The target is a CoA-binding domain-containing protein from Chloroflexota, possibly a single domain of it.

Target sequence: MNQAIKDFVQSKRIAIVGVSQSDAKFGNSIYRELKGKGYDLVPVHPTMEKFDQDNCFKNIQSIDPKVDGVLINVKKEHVKAILDDAHQAGTKKIWLQQGSETPETVQYGESLGMNVVSGGCIMMYAEPVKSVHAFHRWIWRLIKKY

Starting binder: NAAAAREVGELTLAFVRNLGELFDGGSKADAKRFLDDLSRRFPSPASQKLLDMMFEYVDFRFNYYFNQ

Modelled complex:
């Protein structure tokens, strides 16, 4: 397992960008499952005031106390601006959730001095890993992507 | 038992070998038809338990990319 992956999932205070009022969004599932695992998740949304029982922050820069990492689960075209926000906040640990990344945004984050995890789903790595996520991890181990 | 383990191994290989075609440009319906074919080929209880997980994984992968 990659050191950047280990470092990220060992963090406790994580901003998440990509929660939504729509229940169908996977970002909501990530938020709820990681919170159940004991992570201190900080939801970030430009206009939503609350998600579940937590107040949303409008941007990463406004979060106090600062987060240890940023989990990004958004459409690809929104990623660069979120990386700029994280950079201005001084947050260097980045998880670009599988499906949000492009080679260009990974390289951009790295050019800002960030430790960027990409190409995988955090639910395979944040212990305890159960159900379909354990199966996902098992398959990725077999094909040597984990 | 050895026969059941061999069958599960063959099922796993058939699934893994087709991952690219299932998820690169394929449809959820095509992926489920593929798993139905595997279900007919691998009827043992152990294989059927693995197929339940494969069906759940297909649902997860298509919902995951669809709901981004």

All structures and outcomes here were computed rather than measured, with each effect judged by comparing predicted interfaces.

## Mutant 1: Y64→M

The prediction for Y64→M was a large gain in binding. The starting binder could not be placed reliably on the target, but the mutant settled in with M64, on its third helix, against the target's F26, Q98 and C121. Methionine's slim, flexible side chain probably suited this spot better than a rigid tyrosine ring. This became the working design.

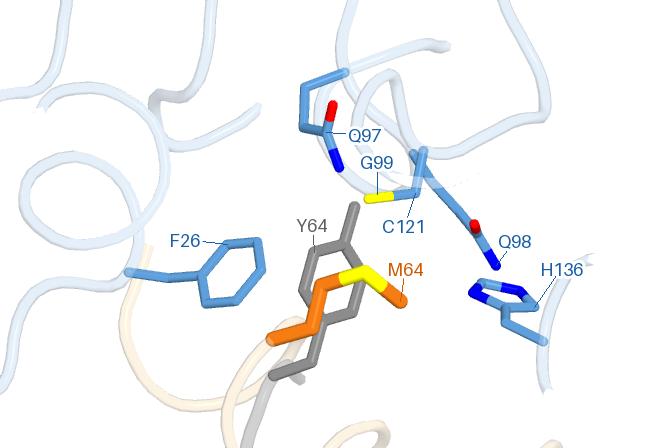
Y64→M beside target F26, Q98 and C121, with the old side chain gray, the new one orange and target residues blue. Here and below, any dashes link polar atoms that lie close in one sampled model; the description keeps to bonds found in a majority of the models.

## Mutant 2: F15→I and Y57→K

Relative to the working design, F15→I with Y57→K made the predicted interaction much weaker. F15, on the binder's first helix, had rested on target F135 and I139, while Y57, on the third, had covered target V132, F135 and H136. The mutant had no dependable binding position. Removing aromatic rings from this largely greasy surface was a plausible cause, though either mutation could have been responsible. Neither was kept.

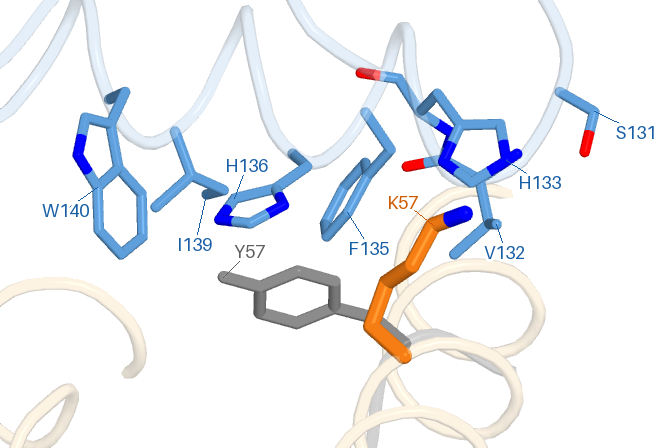
Y57→K laid onto the earlier design's pose, near target V132, F135 and H136.

## Mutant 3: N63→P

N63→P came out as a large loss in predicted binding. N63 had only grazed the target's A24 and F26, yet with proline there the model could no longer place the binder with confidence. Proline lacks the backbone hydrogen that a helix relies on, so it may have distorted the third helix right beside M64. N63 stayed.

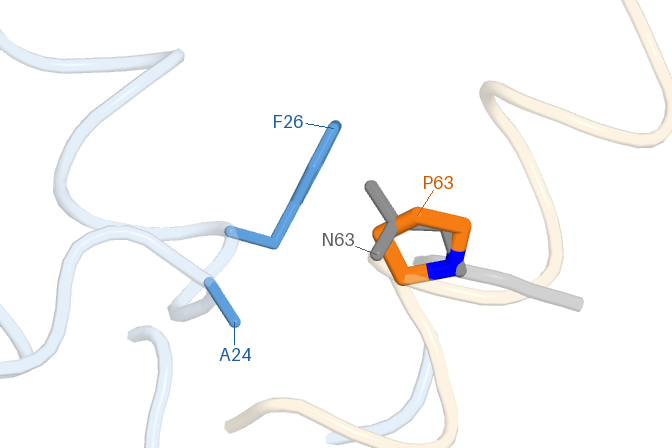
N63→P near target A24 and F26.

## Mutant 4: E56→N and M64→I

The expected effect of E56→N with M64→I on affinity was strongly detrimental. Binder E56 had leaned on target V132, and M64 on target F26, Q98 and C121, but the mutant found no clear fit. Asparagine is shorter than glutamate, and isoleucine branches close to the backbone without methionine's reach. Either could have loosened the third helix's hold, and both were dropped.

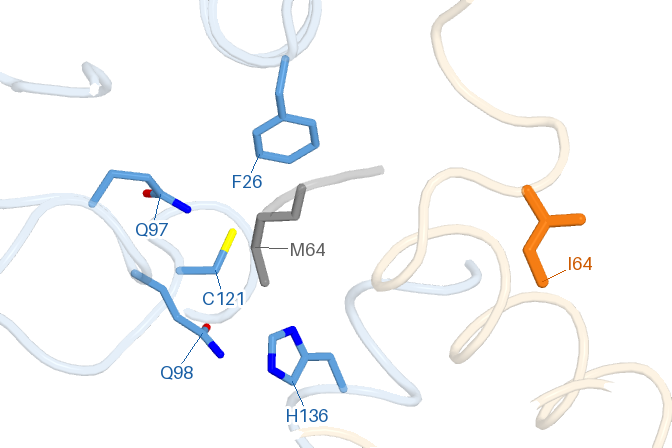
M64→I laid onto the earlier design's pose, near target F26, Q98 and C121.

## Mutant 5: L19→V and Y57→R

In this model, L19→V with Y57→R appeared to leave the binder far worse at binding. L19, on the first helix, had met target I143, and Y57 had lain across target V132, F135 and H136. The mutant's placement became uncertain. Valine may have been too short, or charged arginine a poor substitute for a ring on that nonpolar patch. The working design stood.

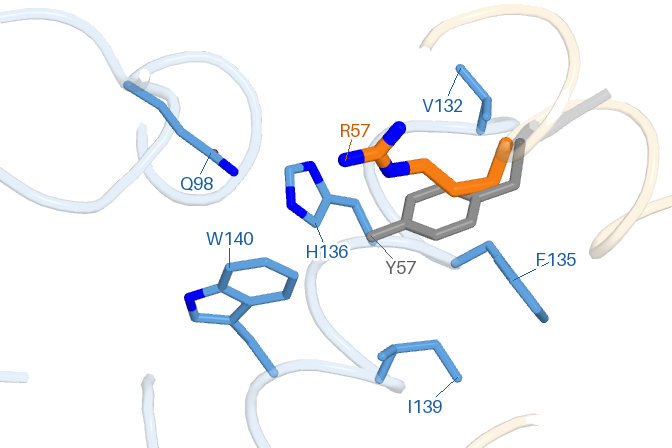
Y57→R laid onto the earlier design's pose, near target V132, F135 and H136.

## Mutant 6: F60→Y and R61→M

The binding prediction for F60→Y with R61→M was a gain. Y60 kept the phenylalanine's target partners, F26, V132, H133 and H136. Where R61 had only brushed target Q98, H136 and W140, M61 sat firmly against H136 and W140, suggesting that an uncharged, greasy chain suited those rings.

Elsewhere, binder L50, N63 and M64 gained contact with target F135, F26 and H136 respectively, while binder N67 let go of target A24. Neither mutation was tested alone, and both entered the working design.

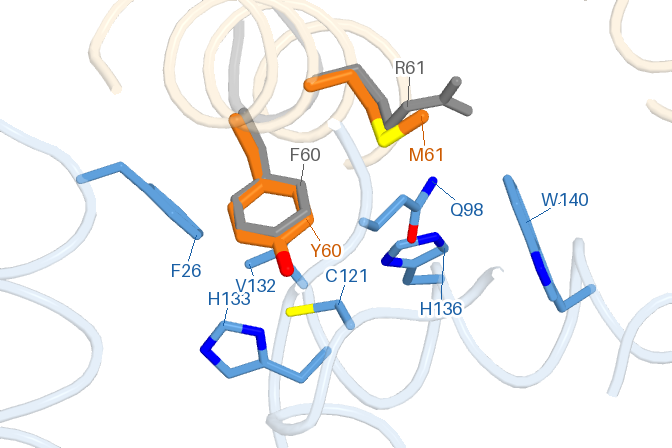
F60→Y and R61→M among target F26, V132, H133, H136 and W140.

## Mutant 7: M64→W

Compared with the new working design, M64→W made the modelled interaction far weaker. M64 had nestled among target F26, Q98, C121 and H136, and tryptophan left the binder without a reliable position. Together with the original tyrosine, this suggested that the site had little room for a large, rigid ring. Methionine was retained.

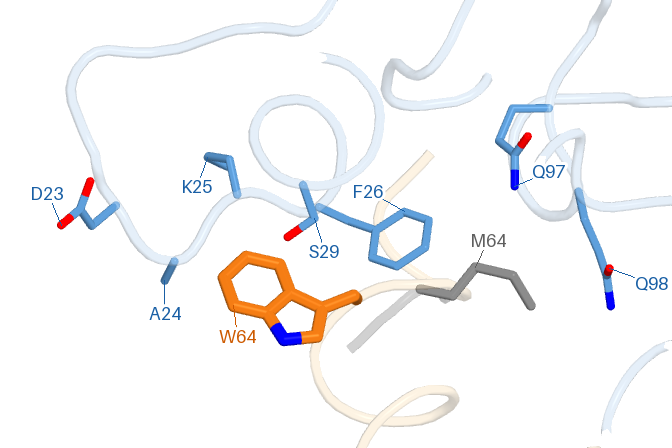
M64→W laid onto the earlier design's pose, near target K25, F26, Q97 and Q98.

## Mutant 8: D24→E

Predicted binding was essentially unchanged by D24→E. This binder loop position made no lasting contact with the target as either residue, and the swap preserved its negative charge. Binder M61 lost its contact with target H136, at no evident cost. The mutation was not carried forward.

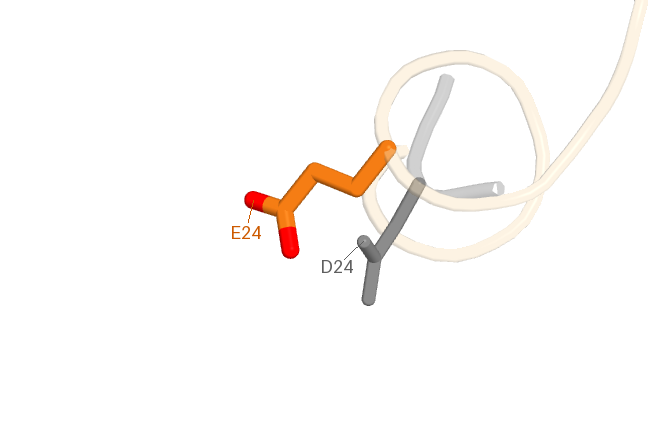
D24→E, with no target residue close enough to be drawn.

## Mutant 9: E56→A and N63→P

The expected effect of E56→A with N63→P was a steep drop in affinity. Both third-helix positions went from solid contact to a faint touch, position 56 with target V132 and position 63 with target F26. Proline had been damaging alone in an earlier design, so it may have accounted for much of the loss. Both mutations were discarded.

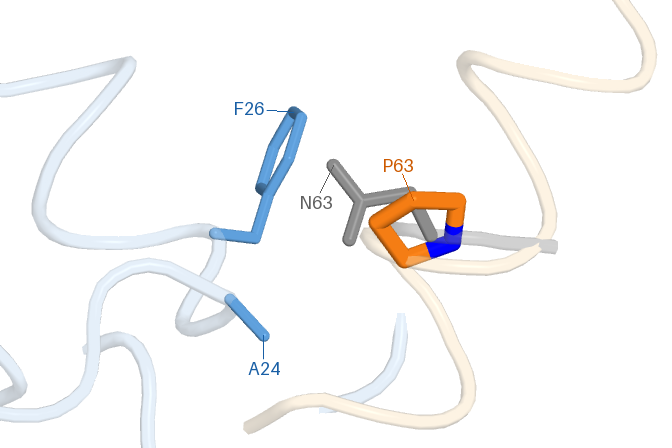
N63→P beside target A24 and F26.

## Mutant 10: S27→T and E56→A

S27→T with E56→A appeared to make the modelled binder worse at binding. Binder position 27, in a loop, stayed clear of the target, while A56 scarcely reached target V132. A new hydrogen bond from binder Y60 to target H133 did not make up the difference. Losing glutamate's longer side chain seemed the likelier cause, though it was not isolated. Neither mutation was kept.

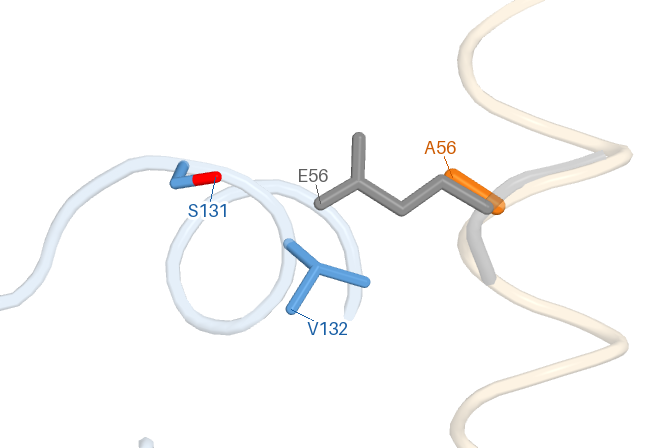
E56→A near target S131 and V132.

## Mutant 11: L19→H and N63→P

For L19→H with N63→P, the prediction was a loss of binding. H19 lay against target I139 instead of leucine's partner I143, binder V16 picked up target L142, and P63 hardly met target F26. The drop was milder than for the earlier proline mutants, perhaps because the first helix found other contacts, but the pair was still set aside.

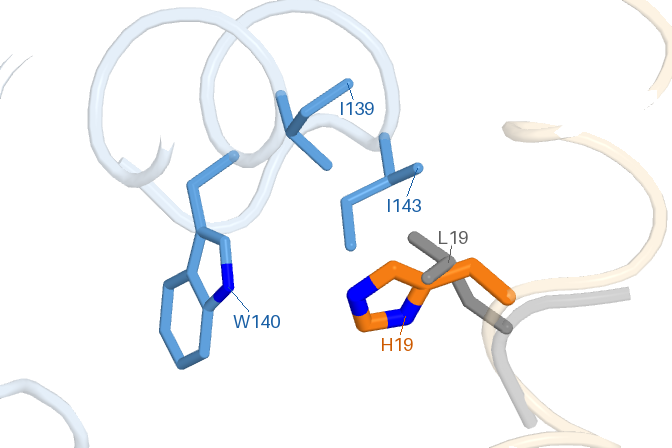
L19→H near target I139, W140 and I143.

## Mutant 12: E21→R

Relative to the working design, E21→R left the predicted interaction about as strong as before. Neither side chain at this first-helix position engaged the target consistently, which probably explained why even a charge reversal mattered so little. E21 remained.

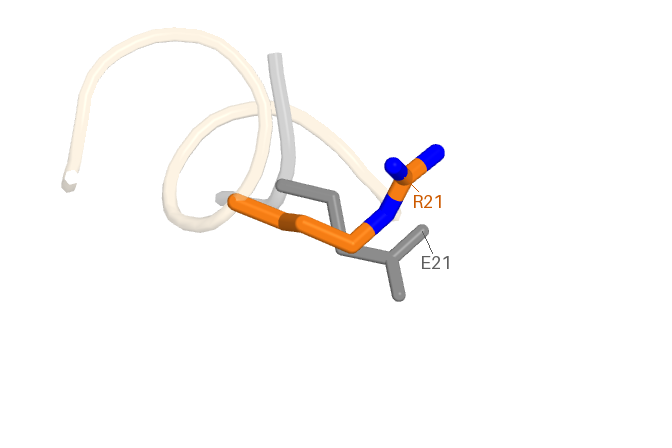
E21→R, with no target residue near enough to appear.

## Mutant 13: F42→Y and N63→P

Predicted binding fell sharply with F42→Y and N63→P. Binder position 42, in a loop, stayed off the target either way. P63 again made only glancing contact with target F26, and binder Q68 lost a hydrogen bond to target S100. That fitted the idea of proline disturbing the end of the third helix and the tail beyond it. Both mutations were dropped.

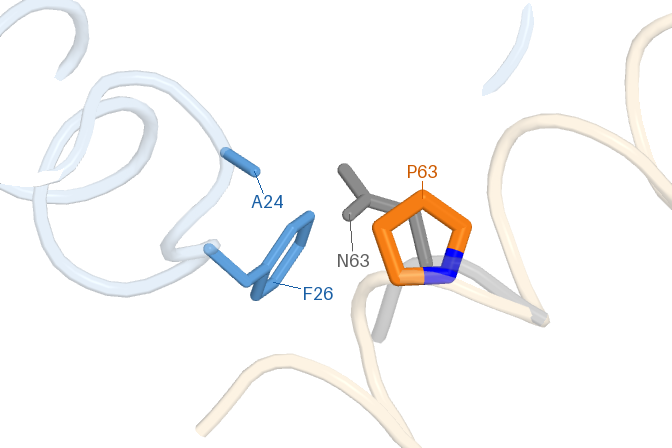
N63→P next to target A24 and F26.

## Mutant 14: Y57→W and M64→V

The expected effect of Y57→W with M64→V on affinity was severely detrimental, and the binder could not be positioned with confidence. Tryptophan may have crowded the spot that Y57 had filled against target V132, F135 and H136. Valine may have been too short to reach M64's target partners, F26, Q98, C121 and H136. With the causes inseparable, both mutations were left behind.

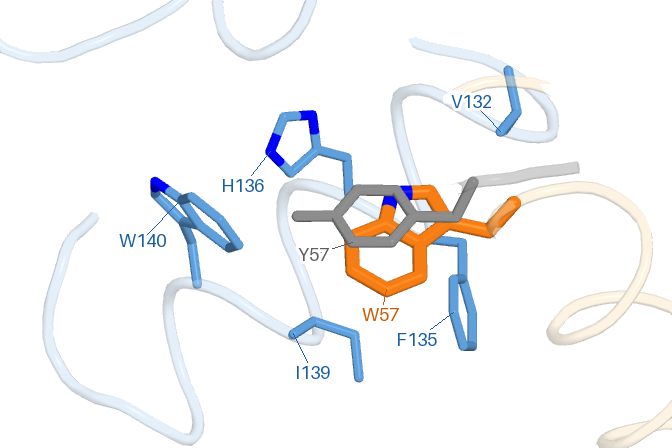
Y57→W near target V132, F135, H136 and W140.

## Mutant 15: E56→G and M61→K

In the model, E56→G with M61→K left the binder much worse at binding. G56 hardly touched target V132, and K61 only skimmed target Q98, H136 and W140, much as arginine had. Binder M53 and Y57 also lost target V132, and binder N63 lost target F26. Glycine may have loosened the helix, while lysine returned a charge to a site that seemed to prefer a nonpolar chain. The working design was unchanged.

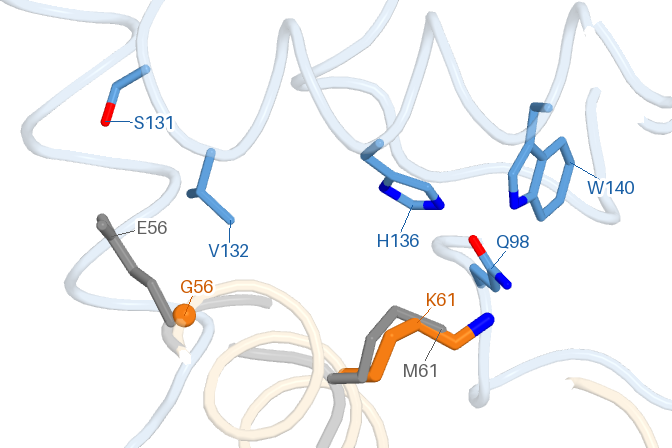
M61→K and E56→G near target Q98, V132, H136 and W140.

## Mutant 16: M53→D and F66→H

The prediction for M53→D with F66→H was a gain in binding. Both sat on the third helix. M53 had contacted target S131, V132 and F135, whereas D53 kept only F135, and position 66 stayed out of the interface.

Binder L50, Y57 and N67 gained target W138, I139 and A24 respectively, while binder F15 lost target F135 and binder N63 lost target F26. The binder may have reseated slightly, but the contacts did not clearly explain the gain or assign it to one mutation. Both joined the working design.

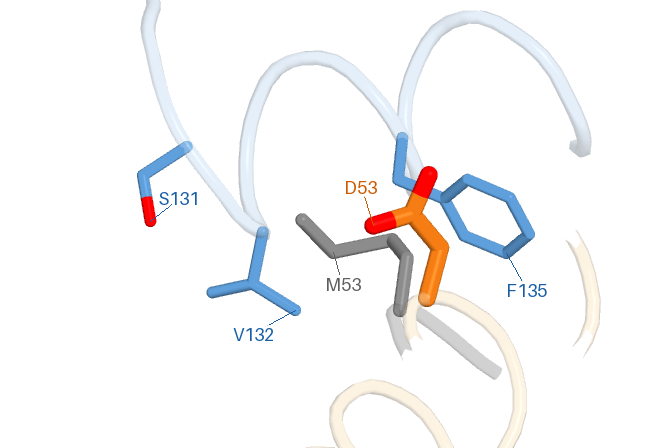
M53→D near target S131, V132 and F135.

## Mutant 17: L19→H and D52→A

Against this working design, L19→H with D52→A made the predicted interaction far weaker, leaving no trustworthy placement. L19 had rested on target I143, while D52, on the third helix, had made no regular target contact. Polar histidine may have matched that greasy surface less well than leucine, though an indirect effect of D52→A could not be excluded. Neither was kept.

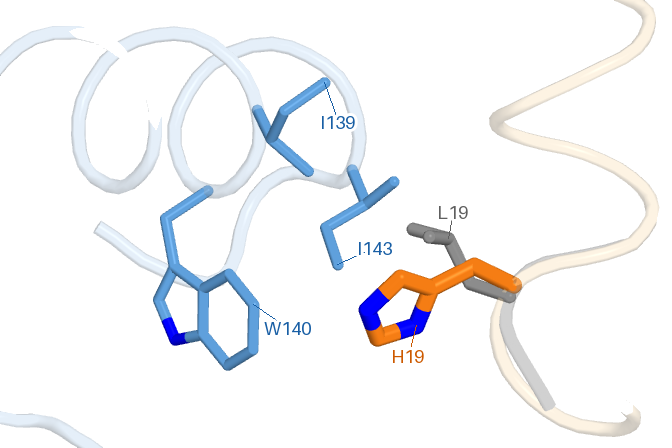
L19→H laid onto the earlier design's pose, near target I139, W140 and I143.

## What the target wants

The best design was mutant 16, carrying M53→D, F60→Y, R61→M, Y64→M and F66→H. It had a confidently modelled interface and far better predicted binding than the start.

Final binder: NAAAAREVGELTLAFVRNLGELFDGGSKADAKRFLDDLSRRFPSPASQKLLDDMFEYVDYMFNMYHNQ

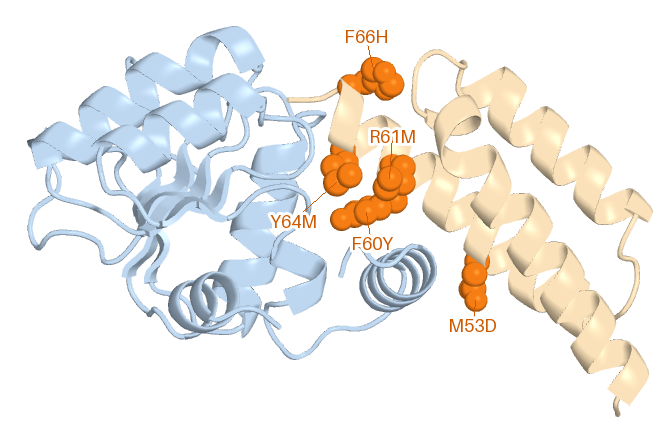
The final complex, with the target pale blue, the binder pale orange and side chains that differ from the start as orange spheres.

The predictions favored an intact third helix presenting mostly nonpolar side chains. The clearest preference was for flexible methionine at binder position 64, among target F26, Q98, C121 and H136. The favored design also had methionine at 61 against target H136 and W140, and tyrosines at 57 and 60 spanning target F26, V132, H133, F135, H136 and I139. Binder E56 supplied reach to target V132, while L50, D53 and M54 gathered around target F135.

On the first helix, binder T12, F15 and L19 met target W138, I139 and I143 respectively, with hydrophobic side chains apparently preferred at the latter two. At the binder's far end, polar groups added hydrogen bonds, from Y65 to target Q98, from N67 to the target's F26 backbone, and from Q68 to target K25 and G99.

The predictions argued most directly against proline at binder position 63 and large rings at 64. From paired mutations, they also cautioned against branched residues at 64, shorter ones at 56, positive charge at 61, and replacing F15, L19 or Y57. The swaps at 21 and 24, away from the interface, offered no predicted benefit.